Q: What surface does the binder cover on this target, a DUF3299 domain-containing protein from Pseudomonadota?
Target sequence: MKVAATLIAFLVAASAAQAQLSPPVPAGSGPGVHSPDSPFAPLPQRGDVVPWSTLTAVKTRVEKNKVLPQFQPEQLALNQKPQRIQGFMMPLEPGEKQSHFLLSSVPLTCGFCTPGGPESMVEVRTKTPVRYTLEPVVVEGRFATLADDPYGLYYRVTEAVPVK
Starting binder: SVEEEIREVIKELSEEERRILREFIKRAKRYRDYYYDRYGDYGPKIFPAILRVMSTQEILKYKSKNLRKLFRLILKLLD

Predicted starting complex, target first:
């Protein structure tokens, strides 16, 4: 079956984690763009959450042929402190209650939107599970900048609880 | 094997379910190309997580037993 062969070949290639090095790309070059044609409204402005503009302002540096985040004072000021993050849920495991997911400024289910990179994502590990929803959520937890995460992430919030 | 189970489930898909799978593959390839092109060595590291999110979203979206089984097998292959 041609579709089965295509799918399996694609998944095997993706699972192999073959690092084919590209030229370094500066941070902030692709924070994601929310399309006006999207069925998802843009994130509301809230004074009680960390702005995505703060998180996407991170710079990059090249070290031993690796592109690593170079955190600026505004990201470092958030580190190891309670922070509120607003975003769209990117579930990592099936189920209505989510304890481990990513938050992003732009939903991945939006076919009209440009996906963002690690500067526009926050990994969340909850203390209290969050019900899966297509609407934006706010979580509060201990924020961390990740200098060289083995999975490519820049930001994490742990012991997170839903806020509203 | 997980690969053989995937082949067997695909045989059981309706034409509409096959269309859904083809659209998933197209979208996944577009995101792979985006991440591999823009993020150097981070692209291959983060893309498996992106693909896991996409697969999970299909499971949460559809009630079809065959589609949900397929996407659970995809998640298993990505582990």
């Amino acid at each position: 079956m041609k579709v089965a062969a295509t799918l399996i070949a694609f998944l095997v290639a993706a699972s192999a984690a073959q690092a084919q090095l590209s030229p370094p790309v500066p941070a902030g070059s692709g924070p994601g763009v929310h399309s006006p044609d999207s069925p998802f409204a843009p994130l509301p402005q809230r004074g009680d959450v960390v702005p995505w503009s703060t998180l996407t302002a991170v710079k990059t540096r090249v070290e031993k042929n690796k592109v690593l985040p170079q955190f600026q004072p505004e990201q470092l000021a958030l580190n190891q402190k309670p922070q509120r993050i607003q975003g769209f849920m990117m579930p990592l495991e099936p189920g209505e209650k989510q304890s481990h997911f990513l938050l992003s400024s732009v939903p991945l289910t939006c076919g009209f939107c440009t996906p963002g990179g690690p500067e526009s994502m926050v990994e969340v590990r909850t203390k209290t599970p969050v019900r899966y929803t297509l609407e934006p959520v706010v979580v509060e937890g201990r924020f961390a900048t990740l200098a060289d995460d083995p999975y490519g992430l820049y930001y994490r919030v742990t012991e997170a609880v839903p806020v509203k | 094997s997980v690969e053989e189970e995937i082949r067997e489930v695909i045989k059981e898909l309706s034409e509409e379910e096959r269309r859904i799978l083809r659209e998933f593959i197209k979208r996944a390839k577009r995101y792979r190309d985006y991440y591999y092109d823009r993020y150097g060595d981070y692209g291959p590291k983060i893309f498996p997580a992106i693909l896991r999110v996409m697969s999970t979203q299909e499971i949460l979206k559809y009630k079809s037993k065959n589609l949900r089984k397929l996407f659970r097998l995809i998640l298993k292959l990505l582990d």

A: The four-helix minibinder covers the target's hydrophobic N-terminal helix and a patch of strands and proline-rich loops, including Met90 to Pro94, Leu108 and Pro115. Every structure here is modeled, and every verdict on binding is a prediction drawn from those models.

Q: Each round mutates the best design so far and is compared with it. What does E3D do?

A: Glu3, in the binder's first helix, rests on the target's Ile8. The predicted effect is neutral, so the starting design stays. Aspartate keeps that contact, and the two acids probably suit a hydrophobic neighbor about equally.

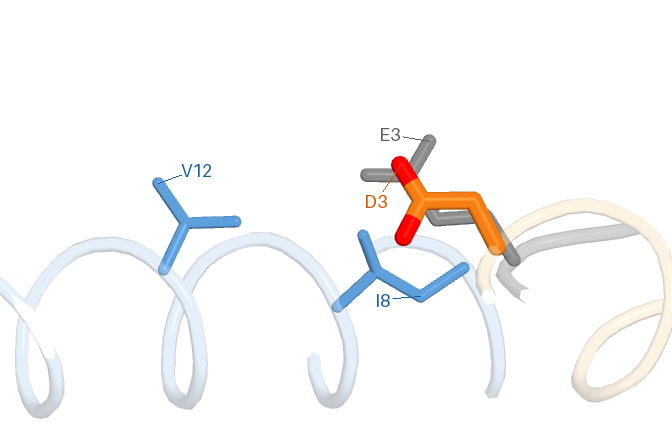
E3D beside the target's Ile8 and Val12, with the old side chain gray, the new one orange and target residues blue. Throughout, dashed lines are the polar contacts of just the one model drawn; the text goes by what most predictions agree on, which may be fewer bonds.

Q: What about R7Q with L60I?

A: Arg7 also meets the target's Ile8, while Leu60, in the binder's third helix, touches the target's Pro91, Gly95 and Tyr132. The predicted effect is negative. Gln7 keeps its partner, but Ile60 retains only Tyr132. Isoleucine branches closer to the backbone and may fit less well, though neither mutation is tested alone.

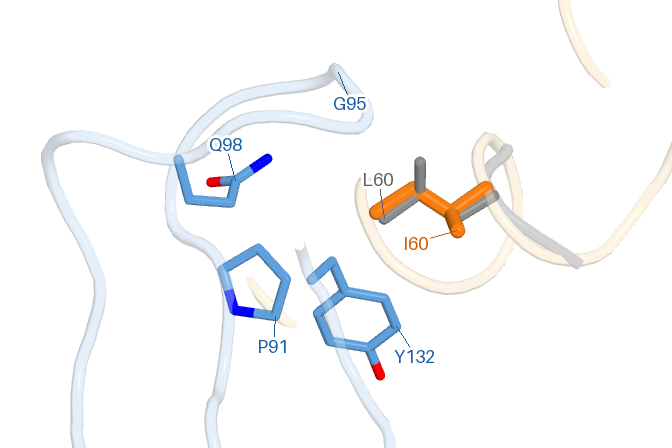
L60I with the target's Pro91, Gly95, Gln98 and Tyr132.

Q: And V53R with Q57H?

A: From the third helix, Val53 lies against the target's Met90, Pro91 and Leu92, and Gln57 against its Pro91 and Thr109. Together they have a strongly negative predicted effect. The binder cannot be placed reliably, so new contacts are unknown. A long, charged arginine plausibly disrupts valine's nonpolar site.

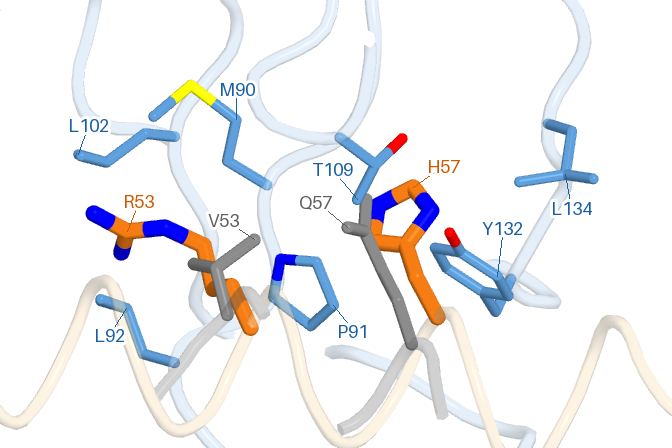
Q57H and V53R near the target's Met90, Pro91, Leu92 and Thr109.

Q: How do A28G, K29R and I50A fare?

A: Ala28 and Lys29, in the second helix, contact the target's Phe10; Ile50, in the third, contacts its Leu108 and Met121. The predicted effect is strongly negative, and the binding arrangement becomes uncertain. Glycine can weaken a helix and alanine removes hydrophobic bulk, so several causes are possible.

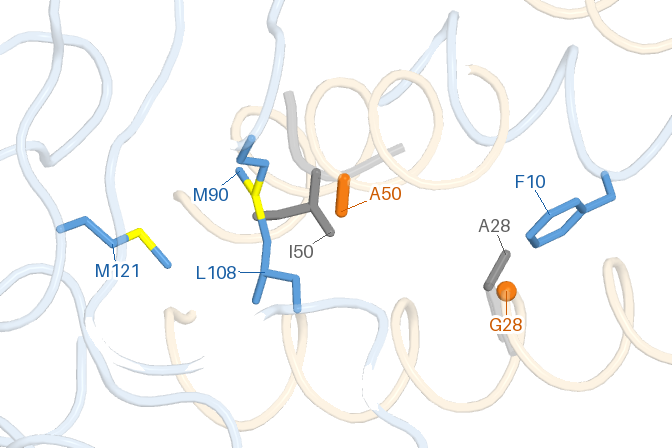
I50A and A28G with the target's Phe10, Met90, Leu108 and Met121.

Q: What happens with Y31S, R38K and L51D?

A: Tyr31, in the second helix, presses against the target's Leu108 and Pro115 and hydrogen-bonds to the Leu108 backbone. Arg38, in a loop, hydrogen-bonds to the target's Ser29, and Leu51 meets its Phe10 and Leu11. The trio's predicted effect is sharply negative, leaving no dependable model. Losing a ring and putting charge against hydrophobic residues are both plausible costs.

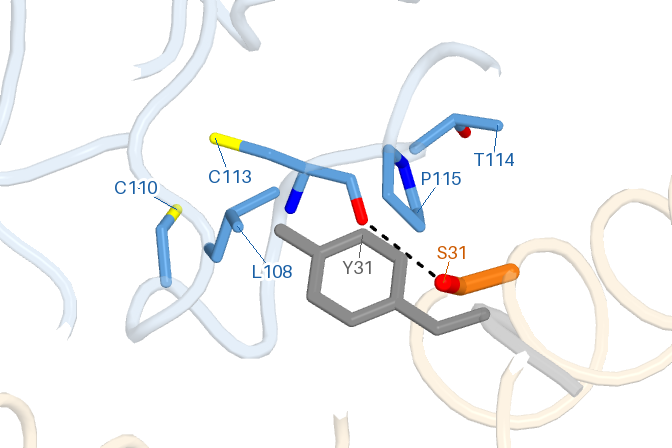
Y31S near the target's Leu108, Thr114 and Pro115.

Q: What about R52K, V53M and I74V?

A: Arg52 touches the target's Leu92, Val53 its Met90 to Leu92, and Ile74, in the fourth helix, its Leu7 and Leu11. The predicted effect is negative, with the binder's position unresolved. Each mutation preserves chemical character, so shape may matter, though the culprit is unknown.

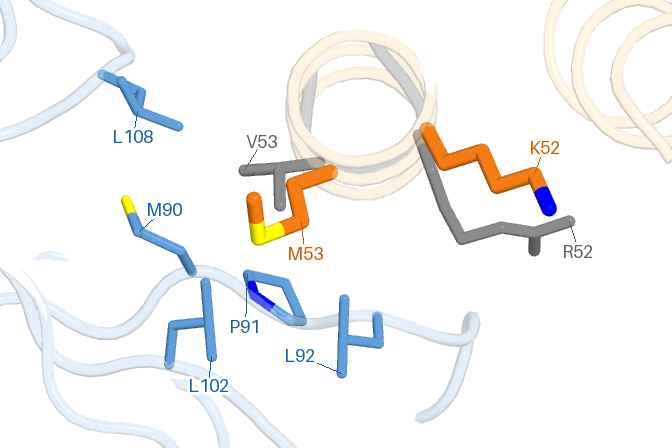
V53M and R52K with the target's Met90, Pro91 and Leu92.

Q: And I50A by itself?

A: Ile50 bridges the target's Leu108 and Met121. Alone, the mutation has a negative predicted effect, milder than in the earlier trio. No trustworthy placement emerges, but alanine presumably leaves a gap between these hydrophobic side chains.

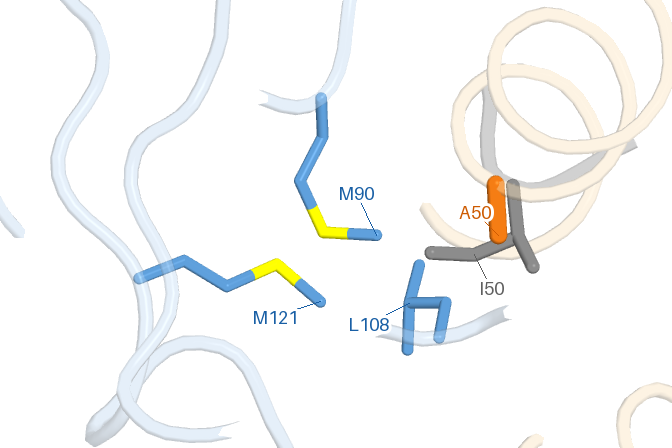
I50A beside the target's Met90, Leu108 and Met121.

Q: What do L51M and L78K do?

A: Leu51 sits against the target's Phe10 and Leu11, while Leu78, in the fourth helix, only grazes its Leu11 and Ser15. The predicted effect is strongly negative, and the complex is too uncertain to read. Methionine may fit poorly, or lysine may disturb the binder's own packing.

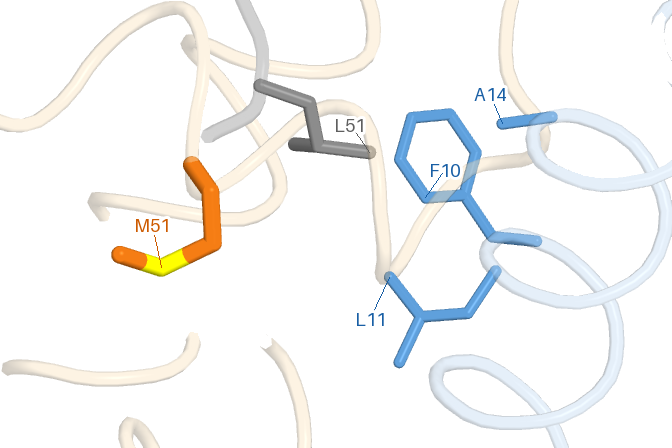
L51M, laid onto the earlier design's pose, with the target's Phe10, Leu11 and Ala14.

Q: How about R22Q with R52E?

A: Arg22, in the second helix, brushes the target's Val3, and Arg52 leans on its Leu92. Here the predicted effect is heavily negative, without a credible docked structure. The pair removes two positive charges and adds a negative one, which might matter near the target's Glu93.

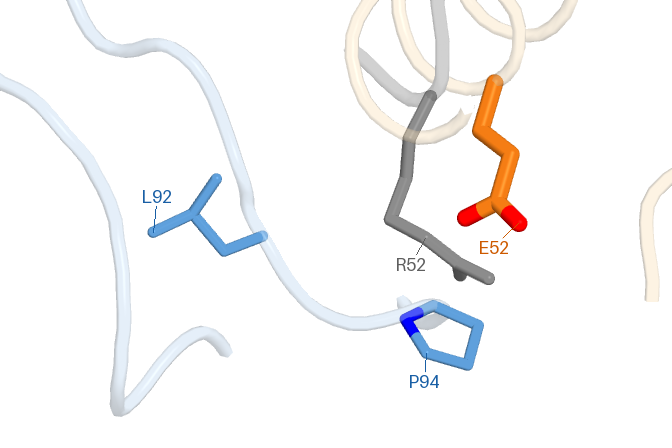
R52E beside the target's Leu92 and Pro94.

Q: What comes of Y31F, I50Y and L75I?

A: Tyr31 and Ile50 share the target's Leu108, and Leu75, in the fourth helix, touches its Pro94. The predicted effect is strongly negative, and the pose is unclear. Phenylalanine lacks tyrosine's hydrogen-bonding hydroxyl, and Tyr50 may be too bulky. With I50A, this hints that position 50 needs a mid-sized side chain.

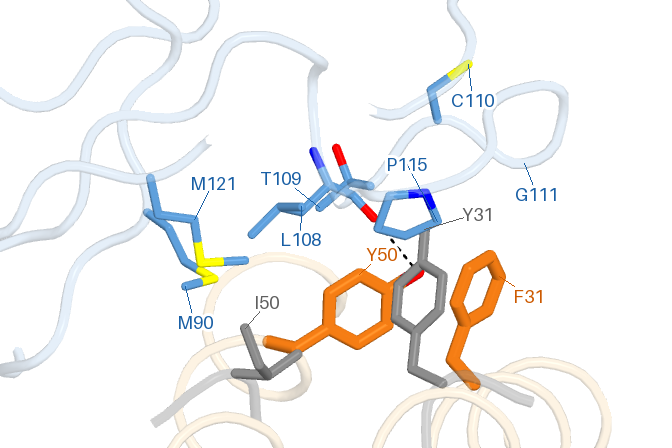
I50Y and Y31F near the target's Leu108, Pro115 and Met121.

Q: And R32L, Q57V and L75F?

A: Arg32, in the second helix, contacts the target's Phe10, Gln57 its Pro91 and Thr109, and Leu75 its Pro94. A negative effect is predicted, with no settled arrangement to explain it. Adding hydrophobic side chains is apparently not enough by itself.

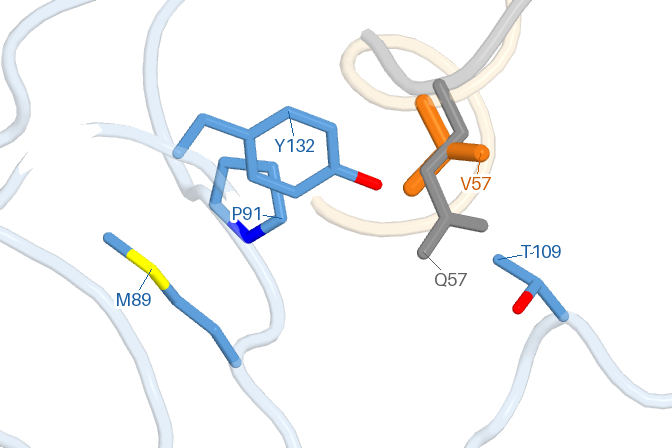
Q57V with the target's Met89, Pro91, Thr109 and Tyr132.

Q: What about R38E with L70F?

A: Arg38 hydrogen-bonds to the target's Ser29, and Leu70 only just reaches its Leu7. The predicted effect is negative. Glu38 loses those bonds and merely skims the target's Val25. Phe70 settles against Leu7, but the binder's Ile74 loses it, so the ring may only displace an existing contact.

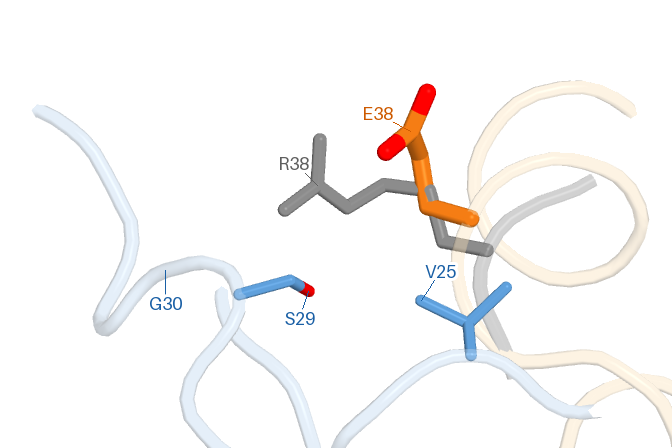
R38E near the target's Val25, Ser29 and Gly30.

Q: What does E3L do?

A: Glu3 lies against the target's Ile8. The predicted effect is positive, and this becomes the best design so far. Leucine keeps that partner and probably suits its nonpolar surface better than either acid. Elsewhere, the binder's Arg52 gains a hydrogen bond to the target's Leu92 backbone, while a few packing contacts disappear.

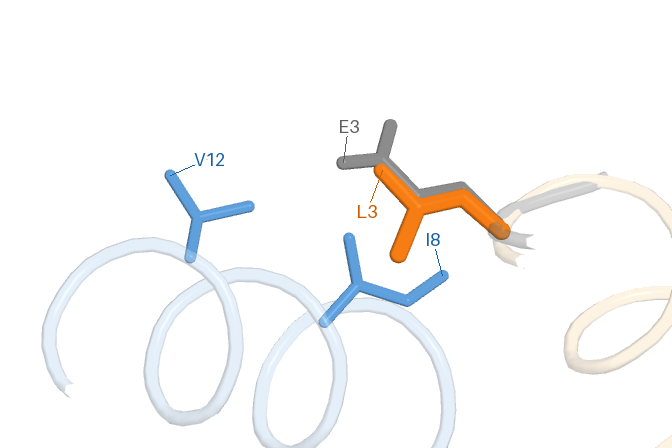
E3L beside the target's Ile8 and Val12.

Q: With Leu3 in place, what about Y36E, A49L and T56V?

A: Tyr36, in the second helix, touches the target's Ala17. In the third, Ala49 hardly reaches its Leu92, and Thr56 meets its Pro91 and Glu93. The predicted effect is strongly positive, and all three carry forward. Glu36 has no lasting partner, but Leu49 reaches the target's Tyr151 and Leu153, and Val56 spans its Pro91 to Pro94. The binder's Arg38 also gains a salt bridge to the target's Glu119. Fuller hydrophobic packing likely helps, though this round cannot divide the credit.

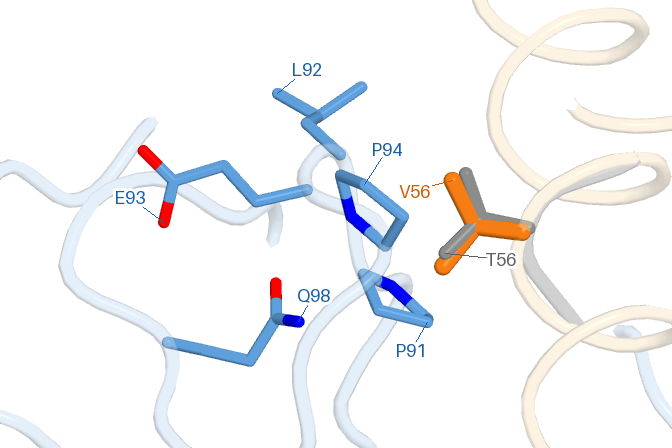
T56V with the target's Pro91, Leu92, Glu93, Pro94 and Gln98.

Q: From there, how do E36R and P48E fare?

A: Glu36 has no consistent target contact, and Pro48, in the third helix, grazes the target's Tyr151. The pair has a positive predicted effect and joins the best design so far. Arg36 finds no regular partner, and Glu48 only brushes the target's Met1, Ala4 and Tyr151. The pose shifts, bringing the binder's Leu3, Ile6 and Arg7 onto the target's Phe10. The mutated residues' contacts don't explain the gain; replacing proline may relax the helix.

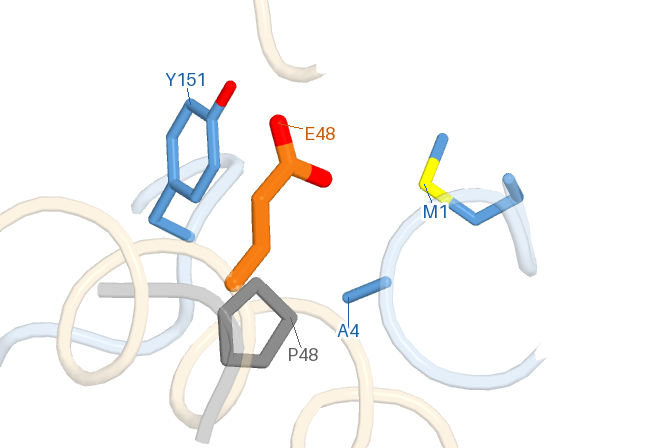
P48E near the target's Met1, Ala4 and Tyr151.

Q: What happens with L49A?

A: Leu49 nestles against the target's Tyr151 and Leu153. The predicted effect is negative, so leucine stays. Alanine loses both partners and scarcely reaches the target's Leu92. This single mutation supports the idea that leucine's reach contributed to the earlier gain.

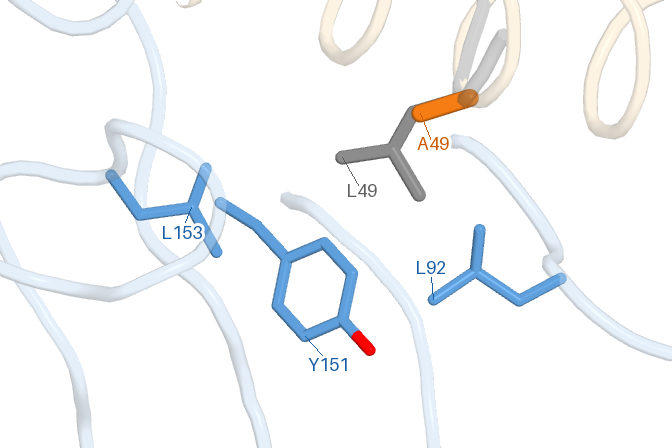
L49A with the target's Leu92, Tyr151 and Leu153.

Q: And I6F, R7A and Y39F?

A: Ile6 and Arg7 touch the target's Phe10, and Tyr39, in a loop, covers its Gly117 and Pro118. Essentially no effect is predicted, and none is kept. In a shifted pose, Phe6 and Ala7 only skim the target's Ala4 and Ala5, respectively. Phe39 holds both partners and adds the target's Val67. The hydroxyl may be dispensable, or gains and losses may cancel.

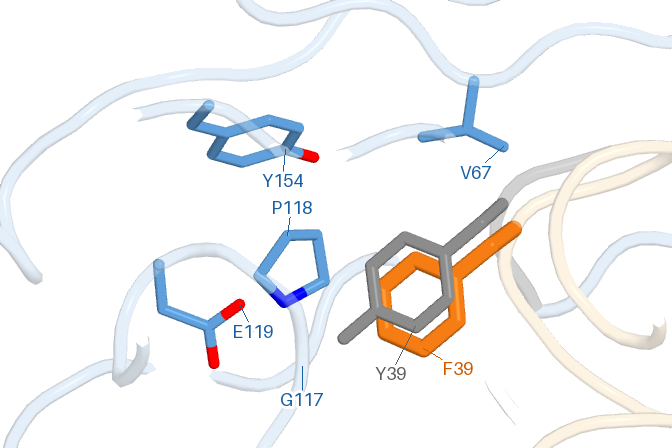
Y39F near the target's Val67, Gly117 and Pro118.

Q: What about R22K?

A: Arg22 now lightly touches the target's Gln18 and Gln20. The predicted effect is neutral, so arginine stays. Lysine keeps the charge without a persistent contact, suggesting a peripheral position. The pose moves again and the binder's first helix changes partners, so its exact placement seems uncertain.

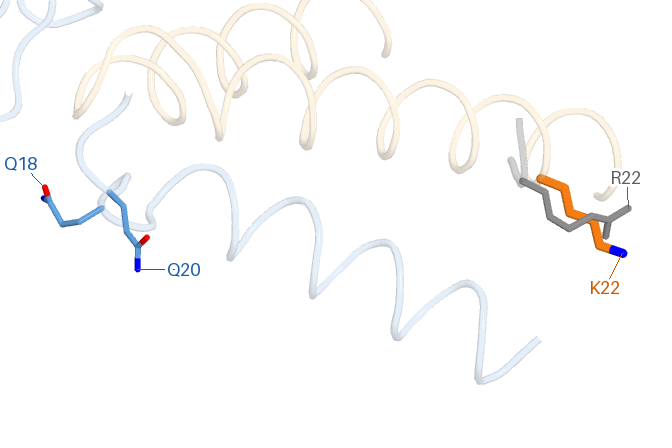
R22K beside the target's Gln18 and Gln20.

Q: Which design is best overall?

A: The one carrying E3L, Y36R, P48E, A49L and T56V. It is predicted to bind far better than the start, with a confidently modeled interface.
Final binder: SVLEEIREVIKELSEEERRILREFIKRAKRYRDYYRDRYGDYGPKIFELILRVMSVQEILKYKSKNLRKLFRLILKLLD

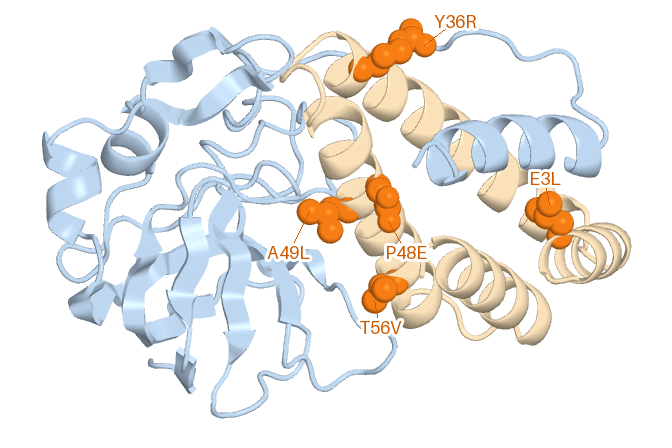
The whole final complex, with the target pale blue, the binder pale orange and side chains that differ from the start as orange spheres.

Q: What does this target want from a binder?

A: The predictions favor a third helix lined with aliphatic side chains: Leu49 against the target's Tyr151 and Leu153, Ile50 against its Leu108, and Val53, Val56 and Leu60 around its Pro91. Positions 49 and 50 have the clearest evidence, since alanine alone at either weakens predicted binding.

The target's N-terminal helix favors nonpolar partners, including the binder's Leu3, Phe47, Leu51 and Ile74, although the exact pairings vary. Binder rings cover the loops, with Tyr31 on the target's Leu108 and Pro115, Tyr39 on its Pro118, and Tyr42 hydrogen-bonding to its Asp148.

The predictions disfavor shrinking the central hydrophobic residues. More tentatively, because these mutations come in groups, they argue against charge at binder positions 51 and 53, a bulky ring at 50, and acids in place of Arg38 or Arg52.